# Substitutions in a minibinder against Profftella bacterioferritin

The target is bacterioferritin from Profftella, a member of a family of iron-storage proteins. The site is a mostly helical surface with an adjoining loop, where hydrophobic side chains lie among polar and charged ones. Every structure and binding effect described here is inferred by computation, not observed.

Target sequence: MKDNSSIIQVLNFQLINELSAANQYFLHSKICKNWGFIKISKKEYKESIEEMKHADQLIDRILMLNGEPNMRILHQFKVSKNIIEILKNDLKLEKISQITIKKGILSINKFNDYISQNILINILCDTEKHIYWLEMQLKLIKKIGLSHYIQL

Starting binder, 91 residues: MTKKEILKKVQTELYTAESLVISLLQRDNLTEEQEERLLQLLEDFLDDIDDFVEALEKNDDDDDLDDFSKKLDEIIKKYRKKFEDFKKEIQ

A model of the two together, with the target as the first chain:
């Protein structure tokens, strides 16, 4: 009987992160919309959906390995109060996820679970694209100021 | 402790450490260098845990599980101290 307990733990650990991020970005989308910042709202919404797609893949794999997906645990976040705080808090969460995903890939590789590894690699690709975008937004705000940024 | 119980404790401690790191980063009073140090501390903890889990998974002898439980407790204590020292540094 093959014991997948360590693989399932890695996948569930990342699942908590993906669901937590989905929840945060969804809330940020609604807050931005309520403030009238439609472009940022749409971006946050799209990122929330992407995190749910990541969760979808992780859940399917956990079930395939006869594990129990952990849907009951989320990280707690403070509510962001402005656009700069939204972007900074998103970036902080993505940087943590980048670390945990990279460690998960290394851990799963030790068990030759290439399918789980591929799922995490694809999530890492999306995570690094999101980090790049967030860093560019914060850099742009520094260069042109918040007032000009929110008009774009 | 059984192997299953040891692995559940690992899961709990990993969640706790990540939750703490999130909380500290969201205080928004850290320098860029302090943020890097905090993220590196999390990474070091994950590395030590990964090495521990690898050793535990290669172990076929249930008689050694008390030694593994003690080793896990030493890792947990080491990083709890490091996180507490970091918290004191940042006020």
């Amino acid at each position: 009987m093959k014991d997948n307990s360590s693989i399932i733990q890695v996948l569930n650990f990342q699942l908590i992160n993906e669901l937590s991020a989905a929840n945060q970005y969804f809330l940020h989308s609604k807050i931005c919309k309520n403030w009238g910042f439609i472009k940022i709202s749409k971006k946050e919404y799209k990122e929330s959906i992407e995190e749910m797609k990541h969760a979808d893949q992780l859940i399917d794999r956990i079930l395939m390995l006869n594990g129990e997906p952990n849907m009951r645990i989320l990280h707690q976040f403070k509510v962001s109060k402005n656009i700069i705080e939204i972007l900074k808090n998103d970036l902080k969460l993505e940087k943590i996820s980048q670390i945990t995903i990279k460690k998960g890939i290394l851990s799963i590789n030790k068990f030759n679970d290439y399918i789980s590894q591929n799922i995490l690699i694809n999530i890492l690709c999306d995570t690094e694209k999101h980090i790049y975008w967030l860093e560019m937004q914060l850099k742009l705000i520094k260069k042109i100021g918040l007032s000009h940024y929110i008009q774009l | 402790m059984t192997k299953k119980e040891i692995l559940k404790k690992v899961q709990t401690e990993l969640y706790t450490a990540e939750s703490l790191v999130i909380s500290l980063l969201q205080r928004d009073n850290l320098t860029e260098e302090q943020e890097e140090r905090l993220l590196q501390l999390l990474e070091d903890f994950l590395d030590d845990i990964d090495d521990f889990v690898e050793a535990l998974e290669k172990n076929d002898d249930d008689d050694d599980l008390d030694d593994f439980s003690k080793k896990l407790d030493e890792i947990i204590k080491k990083y709890r101290k490091k996180f507490e020292d970091f918290k004191k540094e940042i006020q």

The binder meets the site through its first two helices. Helix 1 reaches target F13, I96 and the loop around H75, while helix 2 runs past target I99, K103 and K110. Substitutions always refer to the binder. Each trial modifies the current lead, initially the starting design, and is compared with it.

## Trial 1: L42I, L46F, D51L

In helix 2, L46 rests on target T100 and K103, while L42 and D51 only graze target I96 and K110, respectively.

The variant ranks worse and is dropped. F46 adds target I99, but neither I42 nor L51 holds a contact, and binder D28 loses its salt bridge to target K92. The extra bulk may shift the helices without improving their fit.

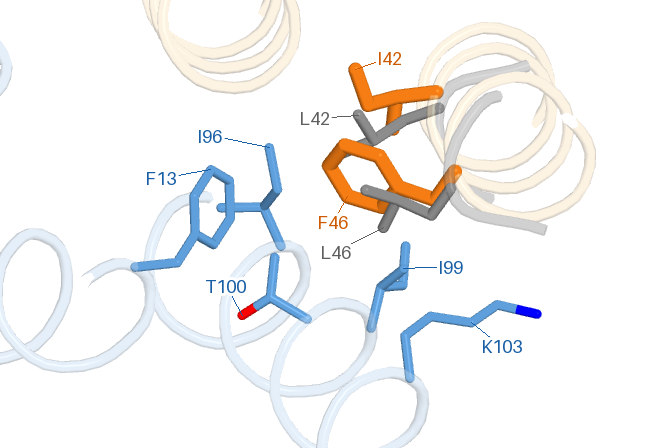
L46F and L42I near target I96, I99, T100 and K103, with old side chains gray, new ones orange and target residues blue. Here and below, any dashes link polar atoms that lie close in one sampled model; the text counts only contacts that most of the models share.

## Trial 2: L30I, L42F, D50F

Loop residue L30 has no steady target contact, and L42 brushes target I96. D50 hydrogen-bonds to target S107 and forms a salt bridge with K110.

This set is computed to be favorable and becomes the current lead. F42 packs against target I99 and T100, F50 covers target V10, K103 and S107, and I30 stays off the interface. The rings probably bury enough surface to repay the lost polar bonds, though their contributions are not separated.

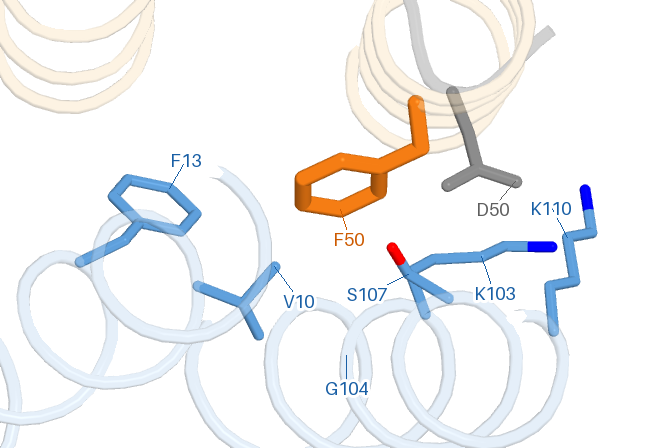
D50F beside target V10, K103, S107 and K110.

## Trial 3: E18T, E43W

E18 in helix 1 touches target F13, H75 and I96 and hydrogen-bonds to N17. E43 in helix 2 lies on target I99 and pairs with K103.

The pair is predicted to bind worse. T18 touches only target F13 and L74, while W43 spreads over target I99, K102, K103 and L106. That wider coverage may not offset the lost polar bonds and the reduced packing of binder I22.

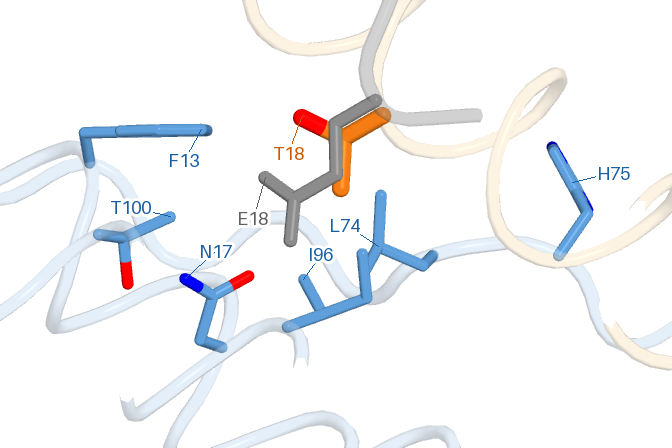
E18T among target F13, N17, L74 and H75.

## Trial 4: K3R, E43V

K3, early in helix 1, makes no lasting target contact. E43 has its salt bridge to target K103.

The design ranks worse. R3 finds no partner, and V43 still touches target I99 and K103 but cannot pair charges. Binder E18 also loses its hydrogen bond to target N17, so the cost may extend beyond the salt bridge.

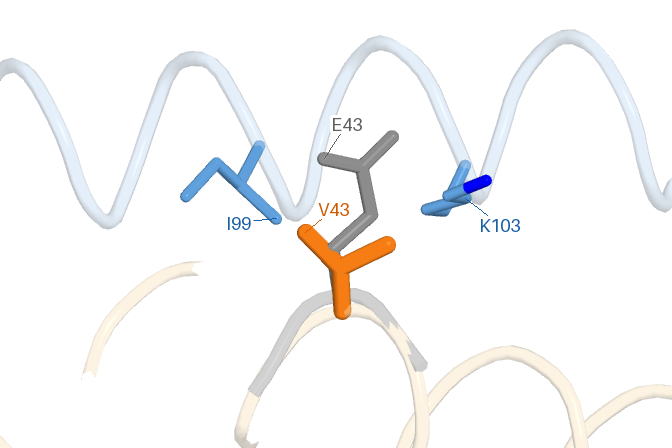
E43V next to target I99 and K103.

## Trial 5: I22E, L39F, E57L

I22 in helix 1 packs against target H75, F77 and I96. In helix 2, L39 contacts target K95 and I99, and E57 touches target F111 and hydrogen-bonds to S6.

Together they are computed to be strongly unfavorable. E22 retains only target I96, L57 only target S6, and F39 adds target I96. A carboxylate in a largely hydrophobic patch is a plausible cause, since burying charge is costly.

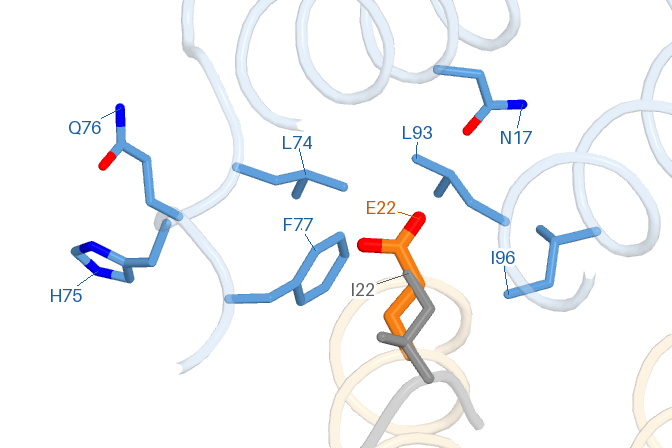
I22E facing target H75, F77 and I96.

## Trial 6: L25W, D47Y

L25, late in helix 1, sits on target K92 and I96. D47 in helix 2 forms a salt bridge with target K103.

Predicted binding is far worse. W25 adds target K95, but Y47 makes no steady contact. Binder Q26 lets go of target K78, and binder E35 loses a salt bridge to target K92, suggesting that the large indole disturbs its neighbors.

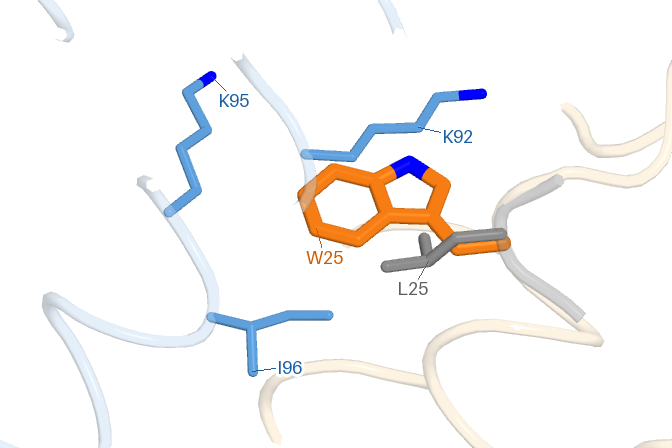
L25W against target K92, K95 and I96.

## Trial 7: L39Y, D47W

L39 lies against target K95 and I99, and D47 pairs with target K103.

The ranking is about the same, so the current lead stays. Y39 adds target I96, and W47 packs on target K103 and L106. New packing may balance the lost salt bridge, and an aromatic residue at 47 appears tolerable in this combination.

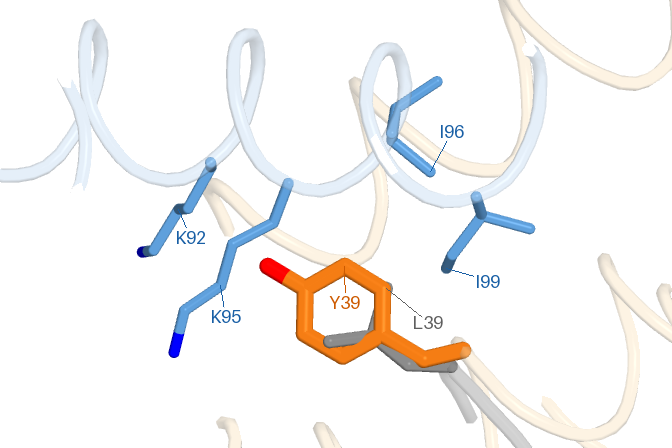
L39Y near target K95, I96 and I99.

## Trial 8: L39M, V53K

L39 contacts target K95 and I99. Farther along helix 2, V53 only skims target S6 and Q9.

The pair is computed to be roughly neutral and is not kept. K53 hydrogen-bonds to target S6 and Q9, while M39 keeps only target K95. Exposed hydrogen bonds compete with water, which may limit their value.

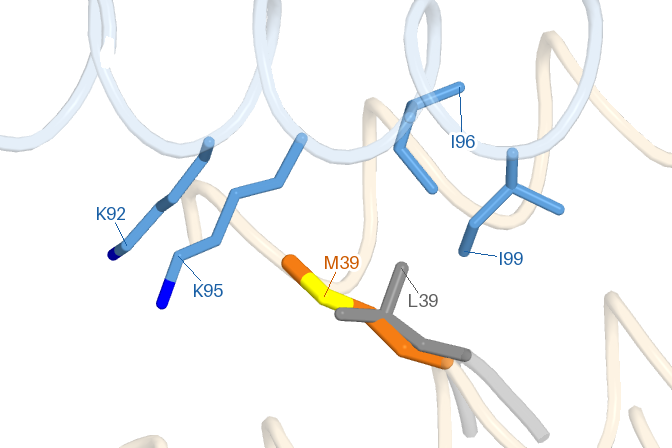
L39M beside target K95 and I99.

## Trial 9: E18L, E43R

E18 packs on target F13, H75 and I96 and bonds to N17, while E43 pairs with target K103.

Predicted binding is essentially unchanged, and the current lead holds. L18 packs on target F13, I16 and L74, and R43 stays against target I99 and K103. Neither glutamate seems indispensable, although hydrophobic gains at 18 could mask a cost at 43.

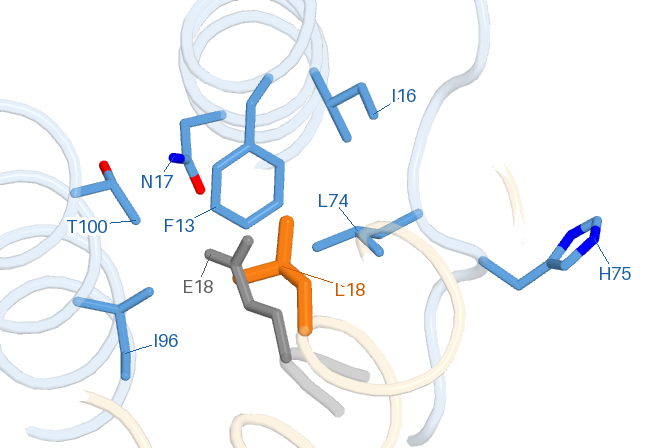
E18L among target F13, I16, N17 and L74.

## Trial 10: Q26L, E54K

Q26, at the end of helix 1, hydrogen-bonds to the backbone of target K78. E54 in helix 2 forms a salt bridge with target K110.

This variant ranks worse. L26 touches target F77 and N89, and K54 touches target S107. Leucine cannot replace the side-chain hydrogen bond, and a positive charge near target K110 may also hurt.

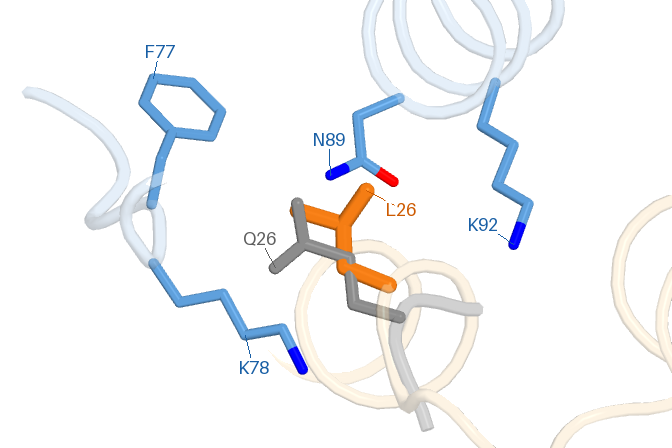
Q26L near target F77, K78 and N89.

## Trial 11: E18G, Q26Y

E18 sits against target F13, N17, H75 and I96, and Q26 holds on to target K78.

The result is predicted to bind better and becomes the current lead. Y26 packs on target N89 and K92 and hydrogen-bonds to Q24 and the N89 backbone. G18 makes only glancing contact. Tyrosine's combination of ring and hydroxyl likely suits this polar spot, while glycine may help by removing a partly buried charge.

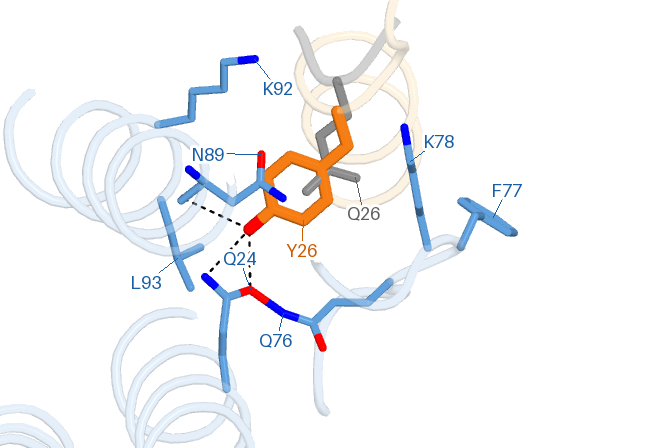
Q26Y with target Q24, K78, N89 and K92.

## Trial 12: Y26Q, F42Y, D64L

Y26 engages target Q24, N89 and K92, and F42 now packs on target F13, I96 and I99. D64 in helix 3 is off the interface.

The combination is computed to be unfavorable. Q26 merely touches target N89, Y42 keeps the same partners, and L64 contacts none. This supports a role for Y26, though a hydroxyl in the hydrophobic surroundings of 42 could also cost something.

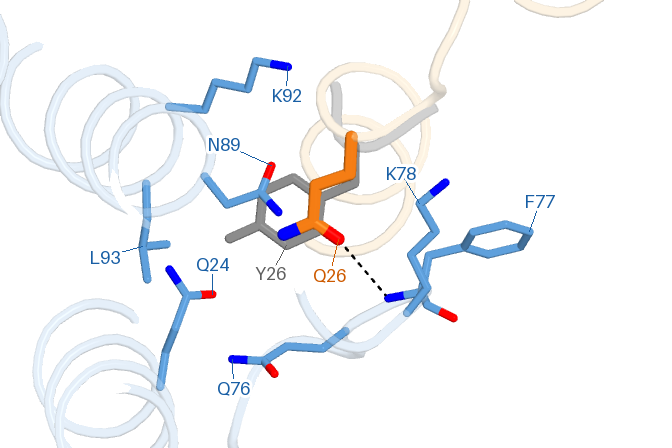
Y26Q with target Q24, N89 and K92.

## Trial 13: L7Y, F42D, V53A

L7 in helix 1 touches target S5 and bonds through its backbone to Q9. F42 rests on target F13, I96 and I99, and V53 on target S5, S6 and Q9.

The design ranks far worse. Y7 gains a hydrogen bond to target S6, and A53 keeps just a backbone bond to that serine. D42 scarcely reaches target I96 and I99. Exchanging a well-packed ring for a short, charged side chain is the likeliest source of the drop.

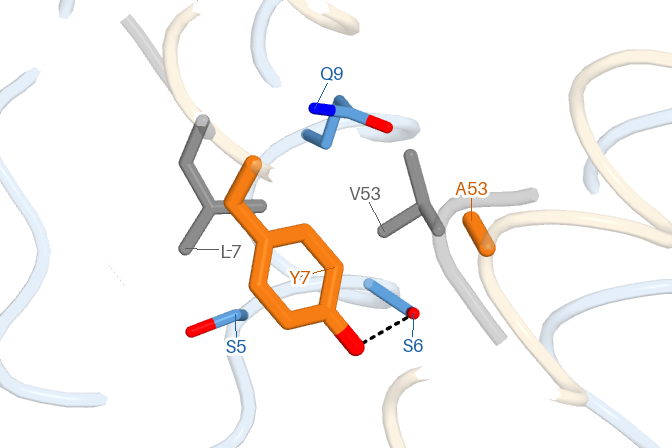
L7Y and V53A beside target S5, S6 and Q9.

## Trial 14: D28E, D47N, E57K

Loop residue D28 forms salt bridges with target K78 and K81, and D47 with target K103. E57 hydrogen-bonds to target N4, S5 and S6, close to the like-charged D3.

These substitutions are predicted to bind worse. E28 loses its salt bridges yet remains near target E85, and N47 hydrogen-bonds to target K103 without charge pairing. K57 touches target D3 and F111 but makes no hydrogen bonds. The accumulated polar losses probably account for the decline.

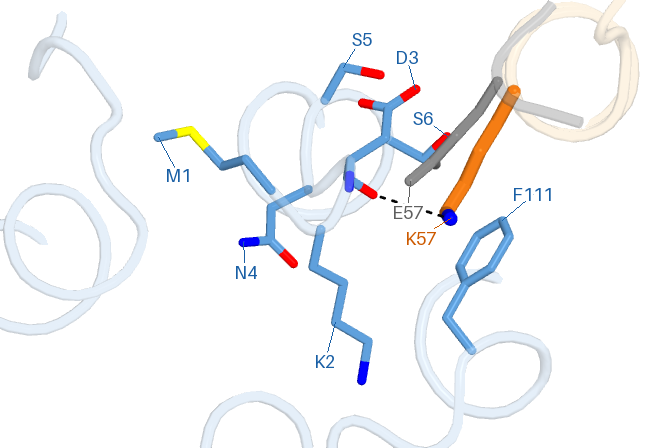
E57K near target D3, N4, S5, S6 and F111.

## Trial 15: E54G, E57A

E54 pairs with target K110. E57 touches target F111 and bonds to N4, S5 and S6, with D3 nearby.

The pair ranks better and becomes the current lead. G54 has little contact, A57 rests on target F111, and binder K58 now packs on target K110 and F111. Smaller side chains may let the helix settle closer while relieving repulsion from target D3.

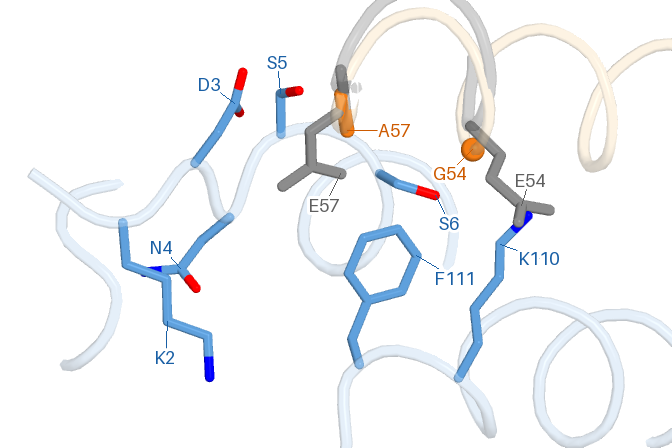
E57A and E54G near target D3, S6, K110 and F111.

## Trial 16: F50A, K58R

F50 covers target V10, K103, G104 and S107, and K58 lies along target K110 and F111.

The change is computed to be strongly unfavorable. A50 hardly reaches target S107, and R58 loses its packing while leaving a positive charge near target K110. Removing the ring probably opens a gap, with arginine possibly adding to the penalty.

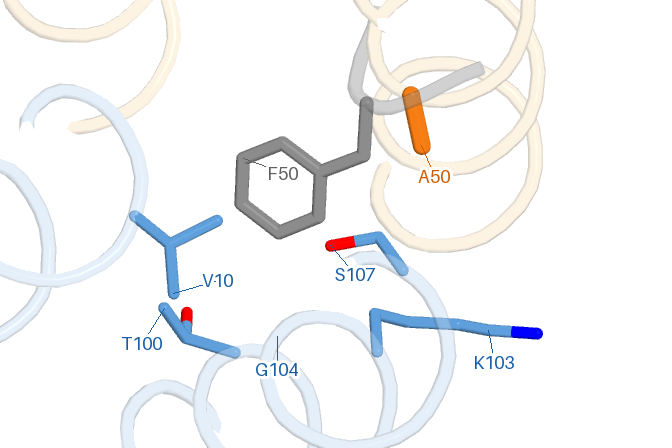
F50A opposite target V10, K103, G104 and S107.

## Trial 17: V21T, F50L, L56Q

V21 in helix 1 grazes target I96, and L56 in helix 2 grazes target D3. F50 spans target V10, K103, G104 and S107.

Predicted binding is worse. T21 packs on target I96, and Q56 has no steady contact. L50 keeps target K103 and S107 but misses V10 and G104, suggesting that leucine only partly fills the space.

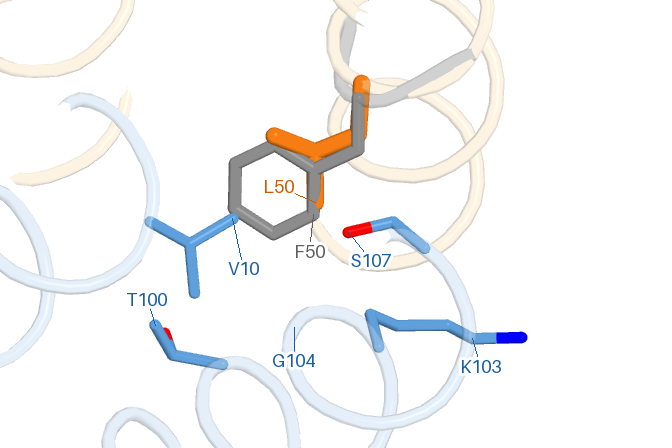
F50L opposite target V10, K103, G104 and S107.

## The final design

The best design comes from trial 15 and carries E18G, Q26Y, L30I, L42F, D50F, E54G and E57A. It ranks far better than the start, and its interface is predicted with confidence.

Final sequence: MTKKEILKKVQTELYTAGSLVISLLYRDNITEEQEERLLQLFEDFLDDIFDFVGALAKNDDDDDLDDFSKKLDEIIKKYRKKFEDFKKEIQ

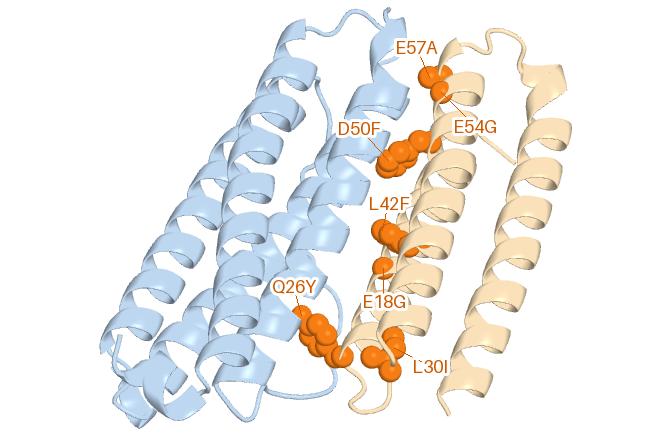
The final complex, with the target pale blue, the binder pale orange and side chains that differ from the start as orange spheres.

## What this target wants

The predictions favor a hydrophobic center. Binder F42 covers target F13, I96 and I99, supported by binder I22, L25, L39 and L46. Binder F50 fills the space over target V10 and G104. Toward the loop, binder Y15 packs on target I16 and R72 to L74, and binder Y26 adds both ring packing and hydrogen bonds around target Q24 and N89.

At the edges, the favored design keeps binder D28 paired with target K78, and binder E43 and D47 with target K103, although the last two can be replaced in some combinations. It has small residues at binder positions 18, 54 and 57, with binder K58 against target F111.

The predictions argue against charge at binder positions 22 and 42, a smaller side chain at 50, tryptophan at 25, and leucine or glutamine in place of Y26. Because every substitution was tested alongside others, these preferences remain inferences from combinations.